# Fitting a minibinder to a DUF3841 domain-containing protein

This site on a DUF3841 domain-containing protein from Bacillota mixes oily side chains with charges of both signs. A binder has to cover nonpolar surface while leaving the neighbouring charged groups either a partner or access to water.

Target sequence: MKIENNSVLLYSSQTNLVVDKLDKDGVCFNKKEFVVRKYEEVAPIFVAAYSWFVNEAQNYVKGPPEAEYPYWAFADINNVESHADSTILKLNVPLDEAIYFDMQDWYKILRLSYIGETAQDEAKFKKMLEAYGVKNESDVILTNFYPQLKREVQESWKRLFKHHENIKQGRNDEAINIQAALWQIKKEWIHTL

Starting minibinder, 82 residues: SKLTPEEKEEAKEMLEEIKELADKVMANPNDKELKEELREKILEFLKKFKNAKKFDRLFREREEIGDEELMTFVAALEMFYQ

Here is the predicted structure of the unmutated complex.
Amino acid sequence: MKIENNSVLLYSSQTNLVVDKLDKDGVCFNKKEFVVRKYEEVAPIFVAAYSWFVNEAQNYVKGPPEAEYPYWAFADINNVESHADSTILKLNVPLDEAIYFDMQDWYKILRLSYIGETAQDEAKFKKMLEAYGVKNESDVILTNFYPQLKREVQESWKRLFKHHENIKQGRNDEAINIQAALWQIKKEWIHTL
Amino acid sequence: SKLTPEEKEEAKEMLEEIKELADKVMANPNDKELKEELREKILEFLKKFKNAKKFDRLFREREEIGDEELMTFVAALEMFYQ
């Protein structure tokens, strides 16, 4: 991850609609309505992870009133997907404008899975789920049958933010895949050259 | 659901393959080939079992899944085939 002058270099794939909005308005926000319309009957699964993130992330970077869901960005361009109707934006983002985490941990939350302190901690949790007769770990979040386990899973998700301060200070050691959340994208952040 | 017993068993097998591949992707989130393999398996599953009420309507107009959607679609498949 490249940090210079209190800014970080991030890459984000955004639709042509976002790019046009940035050209017109100088700023763009991701709205919950767009996510809900996109995913229809499976929207509740996306909302479970995204709404949890939105509520907890306020403790790290406070979003402006217009922000509902974040945009995702990555330190490594190789983690950014290419699409025909999208542009990969190269962004110089002020360090304090982004929330930083390990992409691997965010994948666990998107799958509605427990985040352990170690792989052994996660293996122990999976064994406990088997003892409870839980067939799929995502059932803990998606149903109301396991309220104690649901609380435990959601509390474990707070571990997503364990890297935030170290990444900001350039102390992100190890081979983590840095992902960032942005409450907004500003035209002035775009590296057009 | 309108699945025959044979189709239900096939769907269970394909879902287990998808779940195993999702575990590999979670362990190696920067591996583009693993993510592409998972994406293809999810799309294959959805196309094969599109007659399931919710899947047919949702995916009739969509044939792509982005990287940021992969894990959530795994969770969705798990929910629908409990």
């Amino acid at each position: 991850m490249k940090i210079e002058n209190n800014s970080v270099l991030l890459y984000s794939s955004q639709t042509n609609l976002v790019v046009d909005k940035l050209d017109k308005d100088g700023v763009c926000f991701n709205k919950k309505e767009f996510v809900v319309r996109k995913y229809e009957e499976v929207a509740p699964i996306f909302v479970a992870a995204y709404s949890w993130f939105v509520n907890e992330a306020q403790n790290y970077v406070k979003g402006p009133p217009e922000a509902e869901y974040p945009y995702w960005a990555f330190a490594d361009i190789n983690n950014v997907e290419s699409h025909a109707d999208s542009t990969i934006l190269k962004l110089n983002v002020p360090l304090d404008e982004a929330i930083y985490f390990d992409m691997q941990d965010w994948y666990k939350i998107l799958r509605l899975s427990y985040i352990g302190e170690t792989a052994q901690d996660e293996a122990k949790f999976k064994k406990m789920l088997e003892a409870y007769g839980v067939k799929n770990e995502s059932d803990v979040i998606l149903t109301n049958f396991y309220p104690q386990l649901k609380r435990e899973v959601q509390e474990s998700w707070k571990r997503l933010f364990k890297h935030h301060e170290n990444i900001k200070q350039g102390r992100n050691d190890e081979a983590i895949n840095i992902q960032a959340a942005l409450w907004q994208i500003k035209k002035e952040w775009i590296h057009t050259l | 659901s309108k699945l025959t017993p044979e189709e239900k068993e096939e769907a269970k097998e394909m879902l287990e393959e998808i779940k195993e591949l999702a575990d590999k992707v979670m362990a190696n989130p920067n591996d583009k080939e693993l993510k592409e393999e998972l994406r293809e398996k999810i799309l294959e599953f959805l196309k094969k079992f599109k007659n399931a009420k919710k899947f047919d309507r949702l995916f009739r107009e969509r044939e792509e899944i982005g990287d940021e959607e992969l894990m959530t679609f795994v969770a969705a498949l798990e929910m629908f085939y409990q």

The target's nonpolar residues here include Val42, Ile45, Phe46 and Leu110, and its charged ones include Lys38, Glu41, Glu81, Arg111 and Asp139. Every structure and binding outcome below comes from prediction, and none has been measured. Each round makes replacements in the best binder so far, called the incumbent.

## Round 1: M26E + M79R

M26E + M79R, applied to the starting design, yields a binder predicted to be tighter. Binder Met26 lies against target Lys108 and Arg111. Glu26 makes a salt bridge with that arginine, though it loses a backbone hydrogen bond to target Gln104 and sits near target Glu122. Binder Arg79 gives up methionine's contact with target Ile45, keeps Leu142 and pairs with Asp139.

Charge matching probably explains the gain, but neither replacement can be credited alone. Both are carried forward.

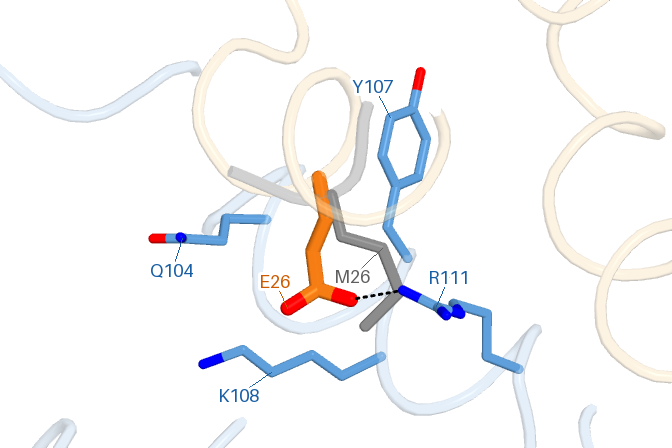
M26E near target Gln104, Tyr107, Lys108 and Arg111, with the old side chain gray, the new one orange and target residues blue. The close-ups each come from a single predicted structure, whose polar contacts are dashed; the discussion ignores those that don't recur across predictions.

## Round 2: E26K + E78Q

Variant E26K + E78Q has far lower predicted affinity than the incumbent. Both binder glutamates form salt bridges with target Arg111. Lys26 instead puts a positive charge beside it, while Gln78 only grazes target Asn136. Trading attraction for repulsion is the likely cost, and the incumbent stays.

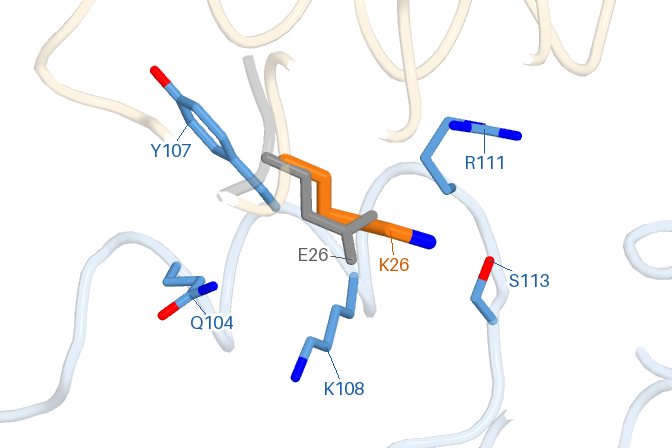
E26K with target Gln104, Tyr107, Lys108 and Arg111.

## Round 3: R57L + L58F

Predicted binding after R57L + L58F is about unchanged. Binder Leu57 loses the arginine's contact with target Glu41, and position 58 swaps a faint touch on target Val42 for one on Glu41. A new salt bridge from binder Arg62 to target Glu41 may compensate. Neither replacement is kept.

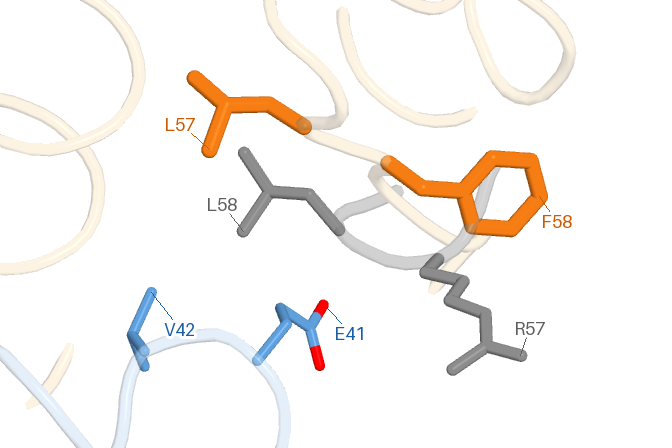
R57L + L58F with target Glu41 and Val42.

## Round 4: E26K + A76D

Engineered into the incumbent, E26K + A76D greatly loosens predicted binding, and the binder sits differently on the target. Lys26 loses the bridge to target Arg111 and finds no lasting partner. Binder Ala76 only brushes target Val42 and Ile45, whereas Asp76 meets Ile45 and hydrogen-bonds to Asn136 and Ser138.

This second large loss with Lys26 casts suspicion on it, although aspartate beside nonpolar surface could also hurt. Both are dropped.

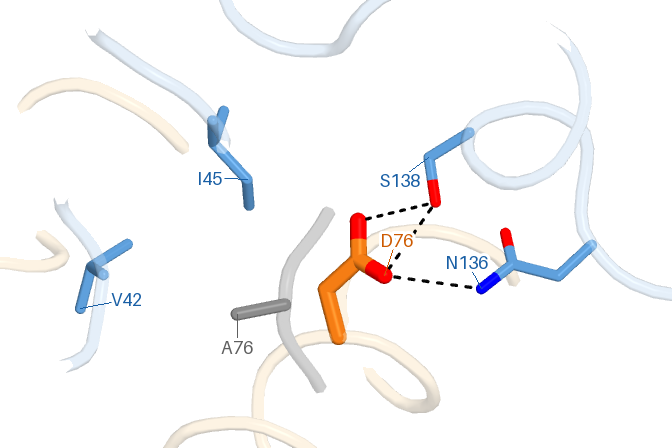
A76D with target Val42, Ile45, Asn136 and Ser138.

## Round 5: D67R + Q82E

D67R + Q82E yields a binder modelled as equivalent to the incumbent, which stays. Binder Arg67 keeps the backbone hydrogen bond to target Glu81, removes aspartate's like charge and adds hydrogen bonds to target Tyr107 and the Asn79 backbone. Binder Glu82 turns a contact with target Asn136 into a hydrogen bond but sits near acidic Asp139. One repulsion may simply replace another.

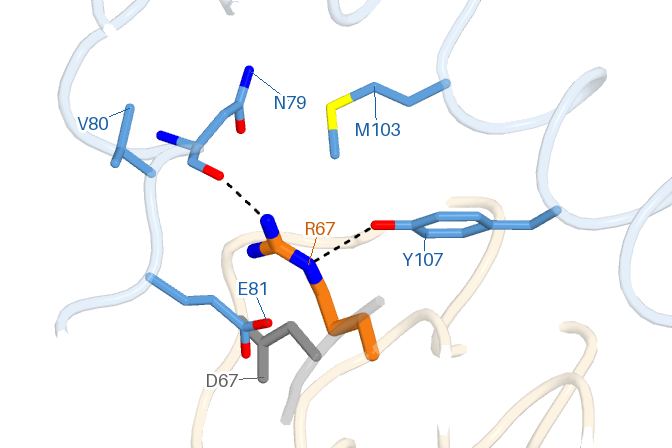
D67R with target Asn79, Glu81 and Tyr107.

## Round 6: R57Q + D67T

For R57Q + D67T, computed affinity is similar to the incumbent's. Binder Gln57 leaves target Glu41 and just reaches Glu40. Binder Thr67 offers target Glu81 a hydrogen bond in place of a like charge, and touches Tyr107. Relieving this repulsion again brings no net gain, so the pair is set aside.

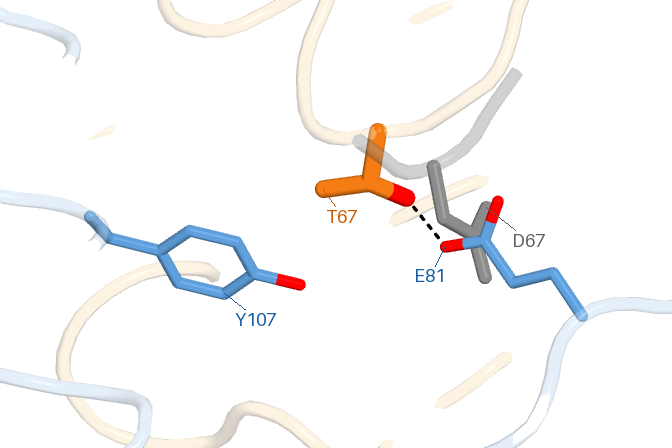
D67T with target Glu81 and Tyr107.

## Round 7: R57Y + Q82N

Binding after R57Y + Q82N is expected to stay about the same. Binder Tyr57 rests against target Glu41 as arginine does. Binder Asn82 keeps glutamine's contact with target Asn136, adds a hydrogen bond to it and reaches Lys135. Such polar contacts may do little more than replace water. The incumbent stays.

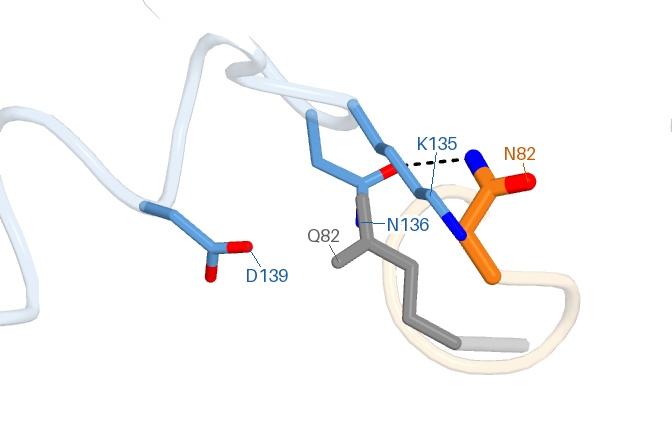
Q82N with target Lys135, Asn136 and Asp139.

## Round 8: D56S + E68D

Built into the incumbent, D56S + E68D preserves predicted binding. Binder Ser56 hydrogen-bonds to target Glu41, which Asp56 scarcely reaches. The shorter binder Asp68 loses glutamate's salt bridge to target Lys38 and remains near acidic Glu81. Gain and loss may cancel, and neither replacement is adopted.

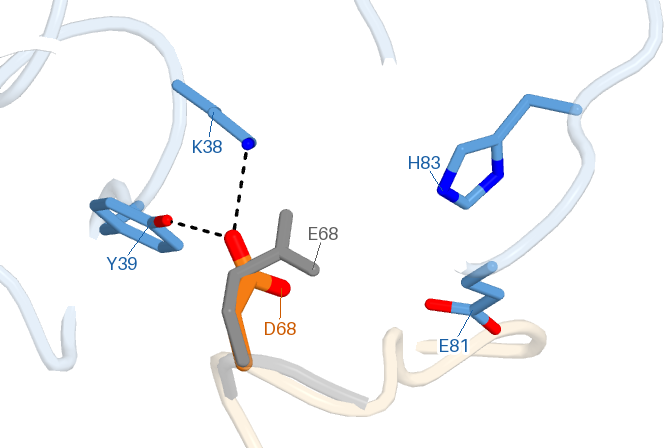
E68D with target Lys38, Tyr39, Glu81 and His83.

## Round 9: R39K + E78S

R39K + E78S yields a binder predicted to be looser, and is discarded. Binder Lys39 keeps arginine's charge but not its salt bridge to target Glu81. Binder Ser78 gives up the bridge to target Arg111 and only skims Asn136. The lost ion pairs plausibly explain the decline, though their shares cannot be separated.

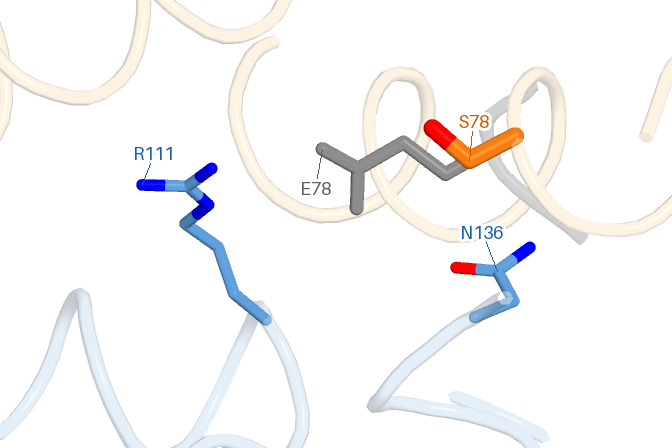
E78S with target Arg111 and Asn136.

## Round 10: A75E + E78W

Variant A75E + E78W is similar to the incumbent in predicted affinity. Binder Trp78 forfeits the bridge to target Arg111 and hardly meets Asn136. Binder Glu75 lies against that arginine, as alanine does, and adds a hydrogen bond to target Ser138. Either Glu75 compensates or the Glu78 bridge is dispensable. The incumbent stays.

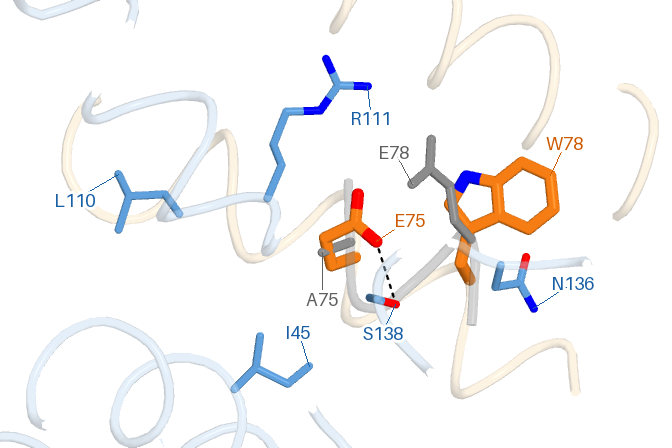
A75E + E78W with target Ile45, Arg111, Asn136 and Ser138.

## Round 11: E26I + A75G

Modelled binding after E26I + A75G is about unchanged, and neither is kept. Binder Ile26 loses the bridge to target Arg111, stays against Lys108 and restores the backbone hydrogen bond to Gln104. Gly75 largely withdraws from target Arg111, which binder Val74 now touches. Position 26 therefore need not be acidic, suggesting that lysine's problem there is its positive charge.

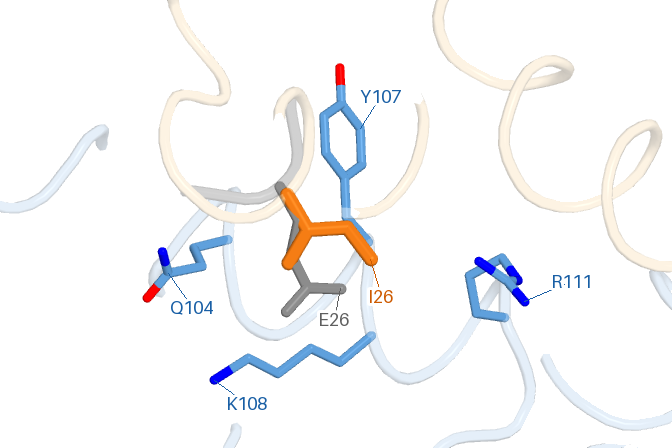
E26I with target Gln104, Tyr107, Lys108 and Arg111.

## Round 12: R60K + A76Y

Introducing R60K + A76Y preserves predicted binding. Binder position 60 makes little or no target contact with either side chain. Tyr76 goes well beyond alanine's light touch, lying against target Glu41, Val42 and Ile45 and hydrogen-bonding to Glu41. There seems to be room for a ring, but the contacts do not explain why it brings no gain. The incumbent stays.

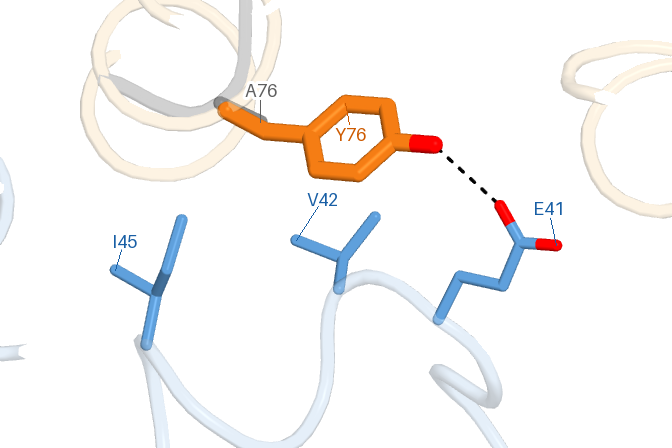
A76Y with target Glu41, Val42 and Ile45.

## Round 13: T72V + Q82N

T72V + Q82N yields a binder computed to match the incumbent. Binder Thr72 touches target Ile45 and Phe46. Valine, with a methyl in place of the hydroxyl, also meets target Val42 and Leu110. Binder Asn82 again hydrogen-bonds to target Asn136. Valine looks suited to this oily patch, yet the pair gains nothing and is not retained.

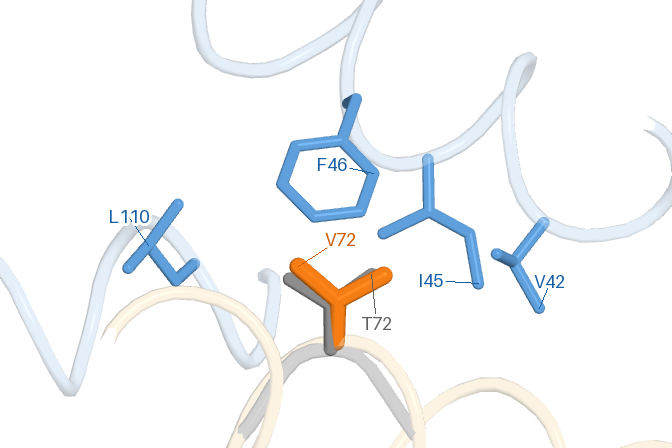
T72V with target Val42, Ile45, Phe46 and Leu110.

## Round 14: K19E + Q82W

For K19E + Q82W, expected affinity is similar to the incumbent's. Binder position 19 only grazes target Arg111 with either charge, and Trp82 loses glutamine's contact with target Asn136. Both positions appear peripheral, and neither replacement is kept.

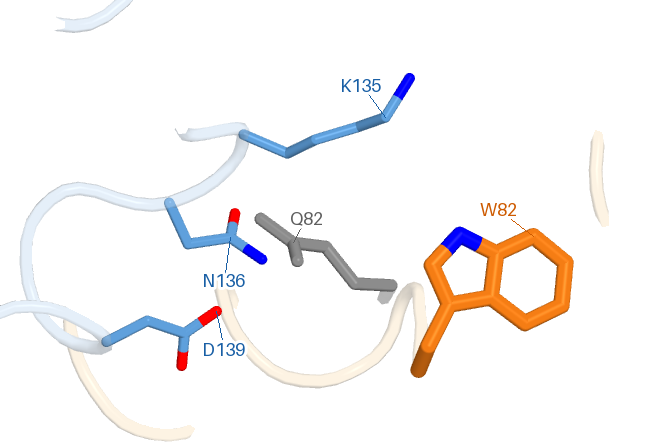
Q82W with target Lys135, Asn136 and Asp139.

## Round 15: A27L + K32Y

Predicted binding after A27L + K32Y is reduced. Binder Leu27 turns a faint contact with target Gln104 into a backbone hydrogen bond. Binder Tyr32 keeps lysine's contacts with target Asn78 and adds a hydrogen bond to Asn79.

Binder Lys35 loses its hydrogen bond to target Tyr107, but that also happens without penalty in rounds 7 and 11. The contacts leave this decline unexplained, and the incumbent stays.

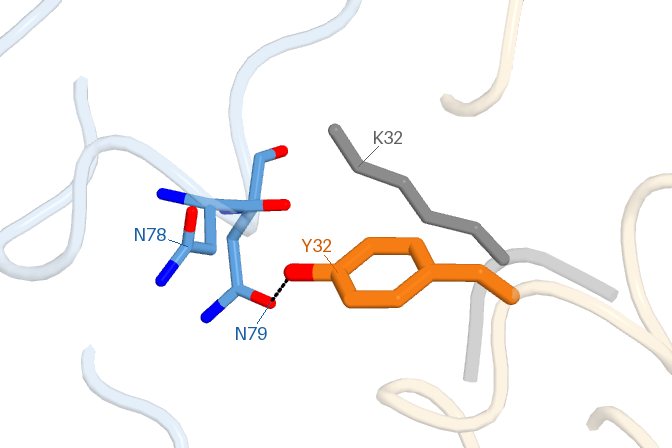
K32Y with target Asn78 and Asn79.

## Round 16: A22L + F73Y

Engineered into the incumbent, A22L + F73Y sharply loosens modelled binding. Binder Leu22 presses against target Arg111, which alanine hardly reaches, while Tyr73 keeps phenylalanine's contact with target Val42. Binder Val25 and Pro29 both come away from target Tyr107. Added bulk may disturb how the binder's helices sit together, but neither replacement can be singled out. Both are dropped.

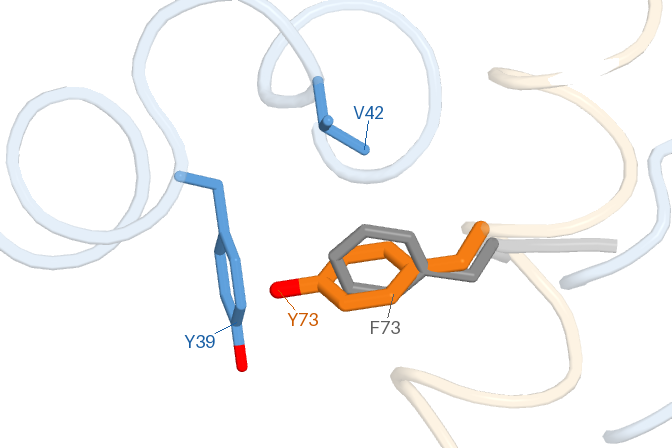
F73Y with target Tyr39 and Val42.

## Round 17: T72V + A75V

T72V + A75V yields a binder predicted to be tighter, and both replacements are carried forward. Binder Val72 adds target Leu110 to threonine's contacts with Ile45 and Phe46. Binder Val75 keeps alanine's contact with target Arg111 and also reaches Ile45. Elsewhere, binder Glu68 gains a hydrogen bond to target Tyr50, while binder Arg39 loses its bridge to target Glu81.

Fuller cover of the nonpolar patch is the likely benefit. Since T72V brings no gain alongside Q82N, the inference is that Val75 matters, alone or together with Val72.

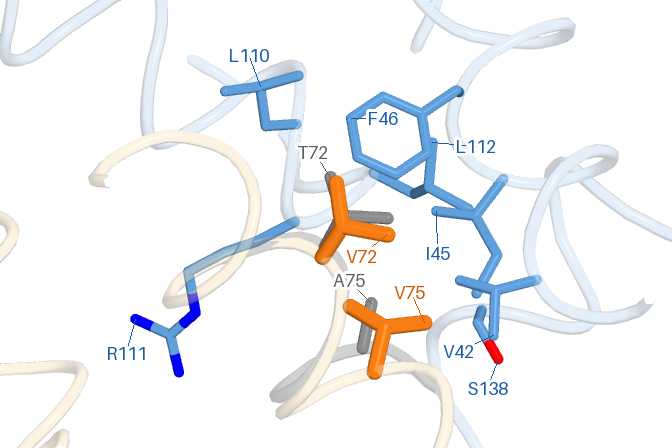
T72V + A75V with target Ile45, Phe46, Leu110 and Arg111.

## Round 18: N30E + E68H

Variant N30E + E68H has predicted affinity similar to the new incumbent's, and is not adopted. Binder Glu30 hydrogen-bonds to target Asn177, which Asn30 simply touches. Binder Glu68 hydrogen-bonds to target Tyr50, Trp72 and Trp106. His68 nestles among the same rings, keeping the bonds to Tyr50 and Trp106, so this pocket seems to accept either polar side chain.

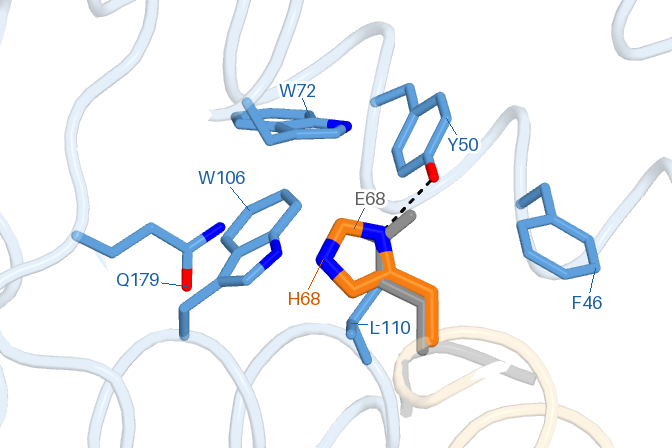
E68H with target Tyr50, Trp72, Trp106 and Leu110.

## What this target wants from a binder

The best design comes from round 17. It carries M26E + T72V + A75V + M79R and is predicted to bind more tightly than the start, with a confidently modelled interface.

Final sequence: SKLTPEEKEEAKEMLEEIKELADKVEANPNDKELKEELREKILEFLKKFKNAKKFDRLFREREEIGDEELMVFVVALERFYQ

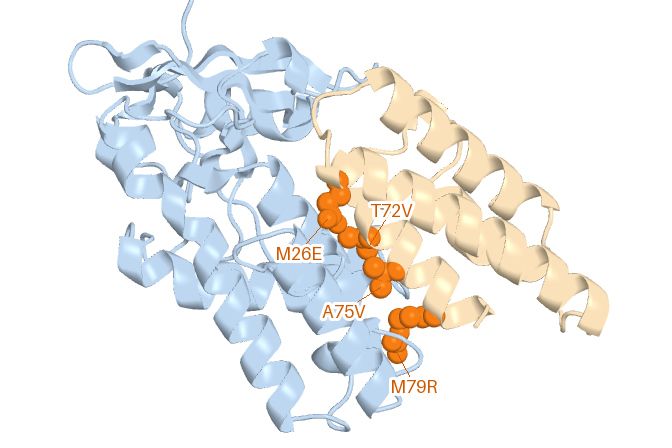
The final complex, with the target pale blue, the binder pale orange and side chains that differ from the start as orange spheres.

The predictions favor a nonpolar centre on the binder's fourth helix. Binder Met71, Val72, Phe73, Val75 and Ala76 together cover target Val42, Ile45, Phe46, Tyr107 and Leu110, with valines at 72 and 75 the best combination tried. Beside them, a polar residue at binder position 68 hydrogen-bonds to the target's aromatic side chains. Binder Glu69, never varied, pairs with target Lys38.

Around this centre, the predictions favor complementary charges: binder Asp23 and Glu26 facing target Arg111, and binder Arg79 facing target Asp139. Isoleucine also appears tolerated at binder position 26, and positions 57, 67 and 82 accept varied chemistry without gain.

The predictions argue most consistently against lysine at binder position 26. They also disfavor R39K + E78S, which removes ion pairs, and the bulkier A27L + K32Y and especially A22L + F73Y. A76D remains suspect, having appeared only with E26K. Because every replacement comes with a partner, these preferences are firmer for the pairs than for any single residue.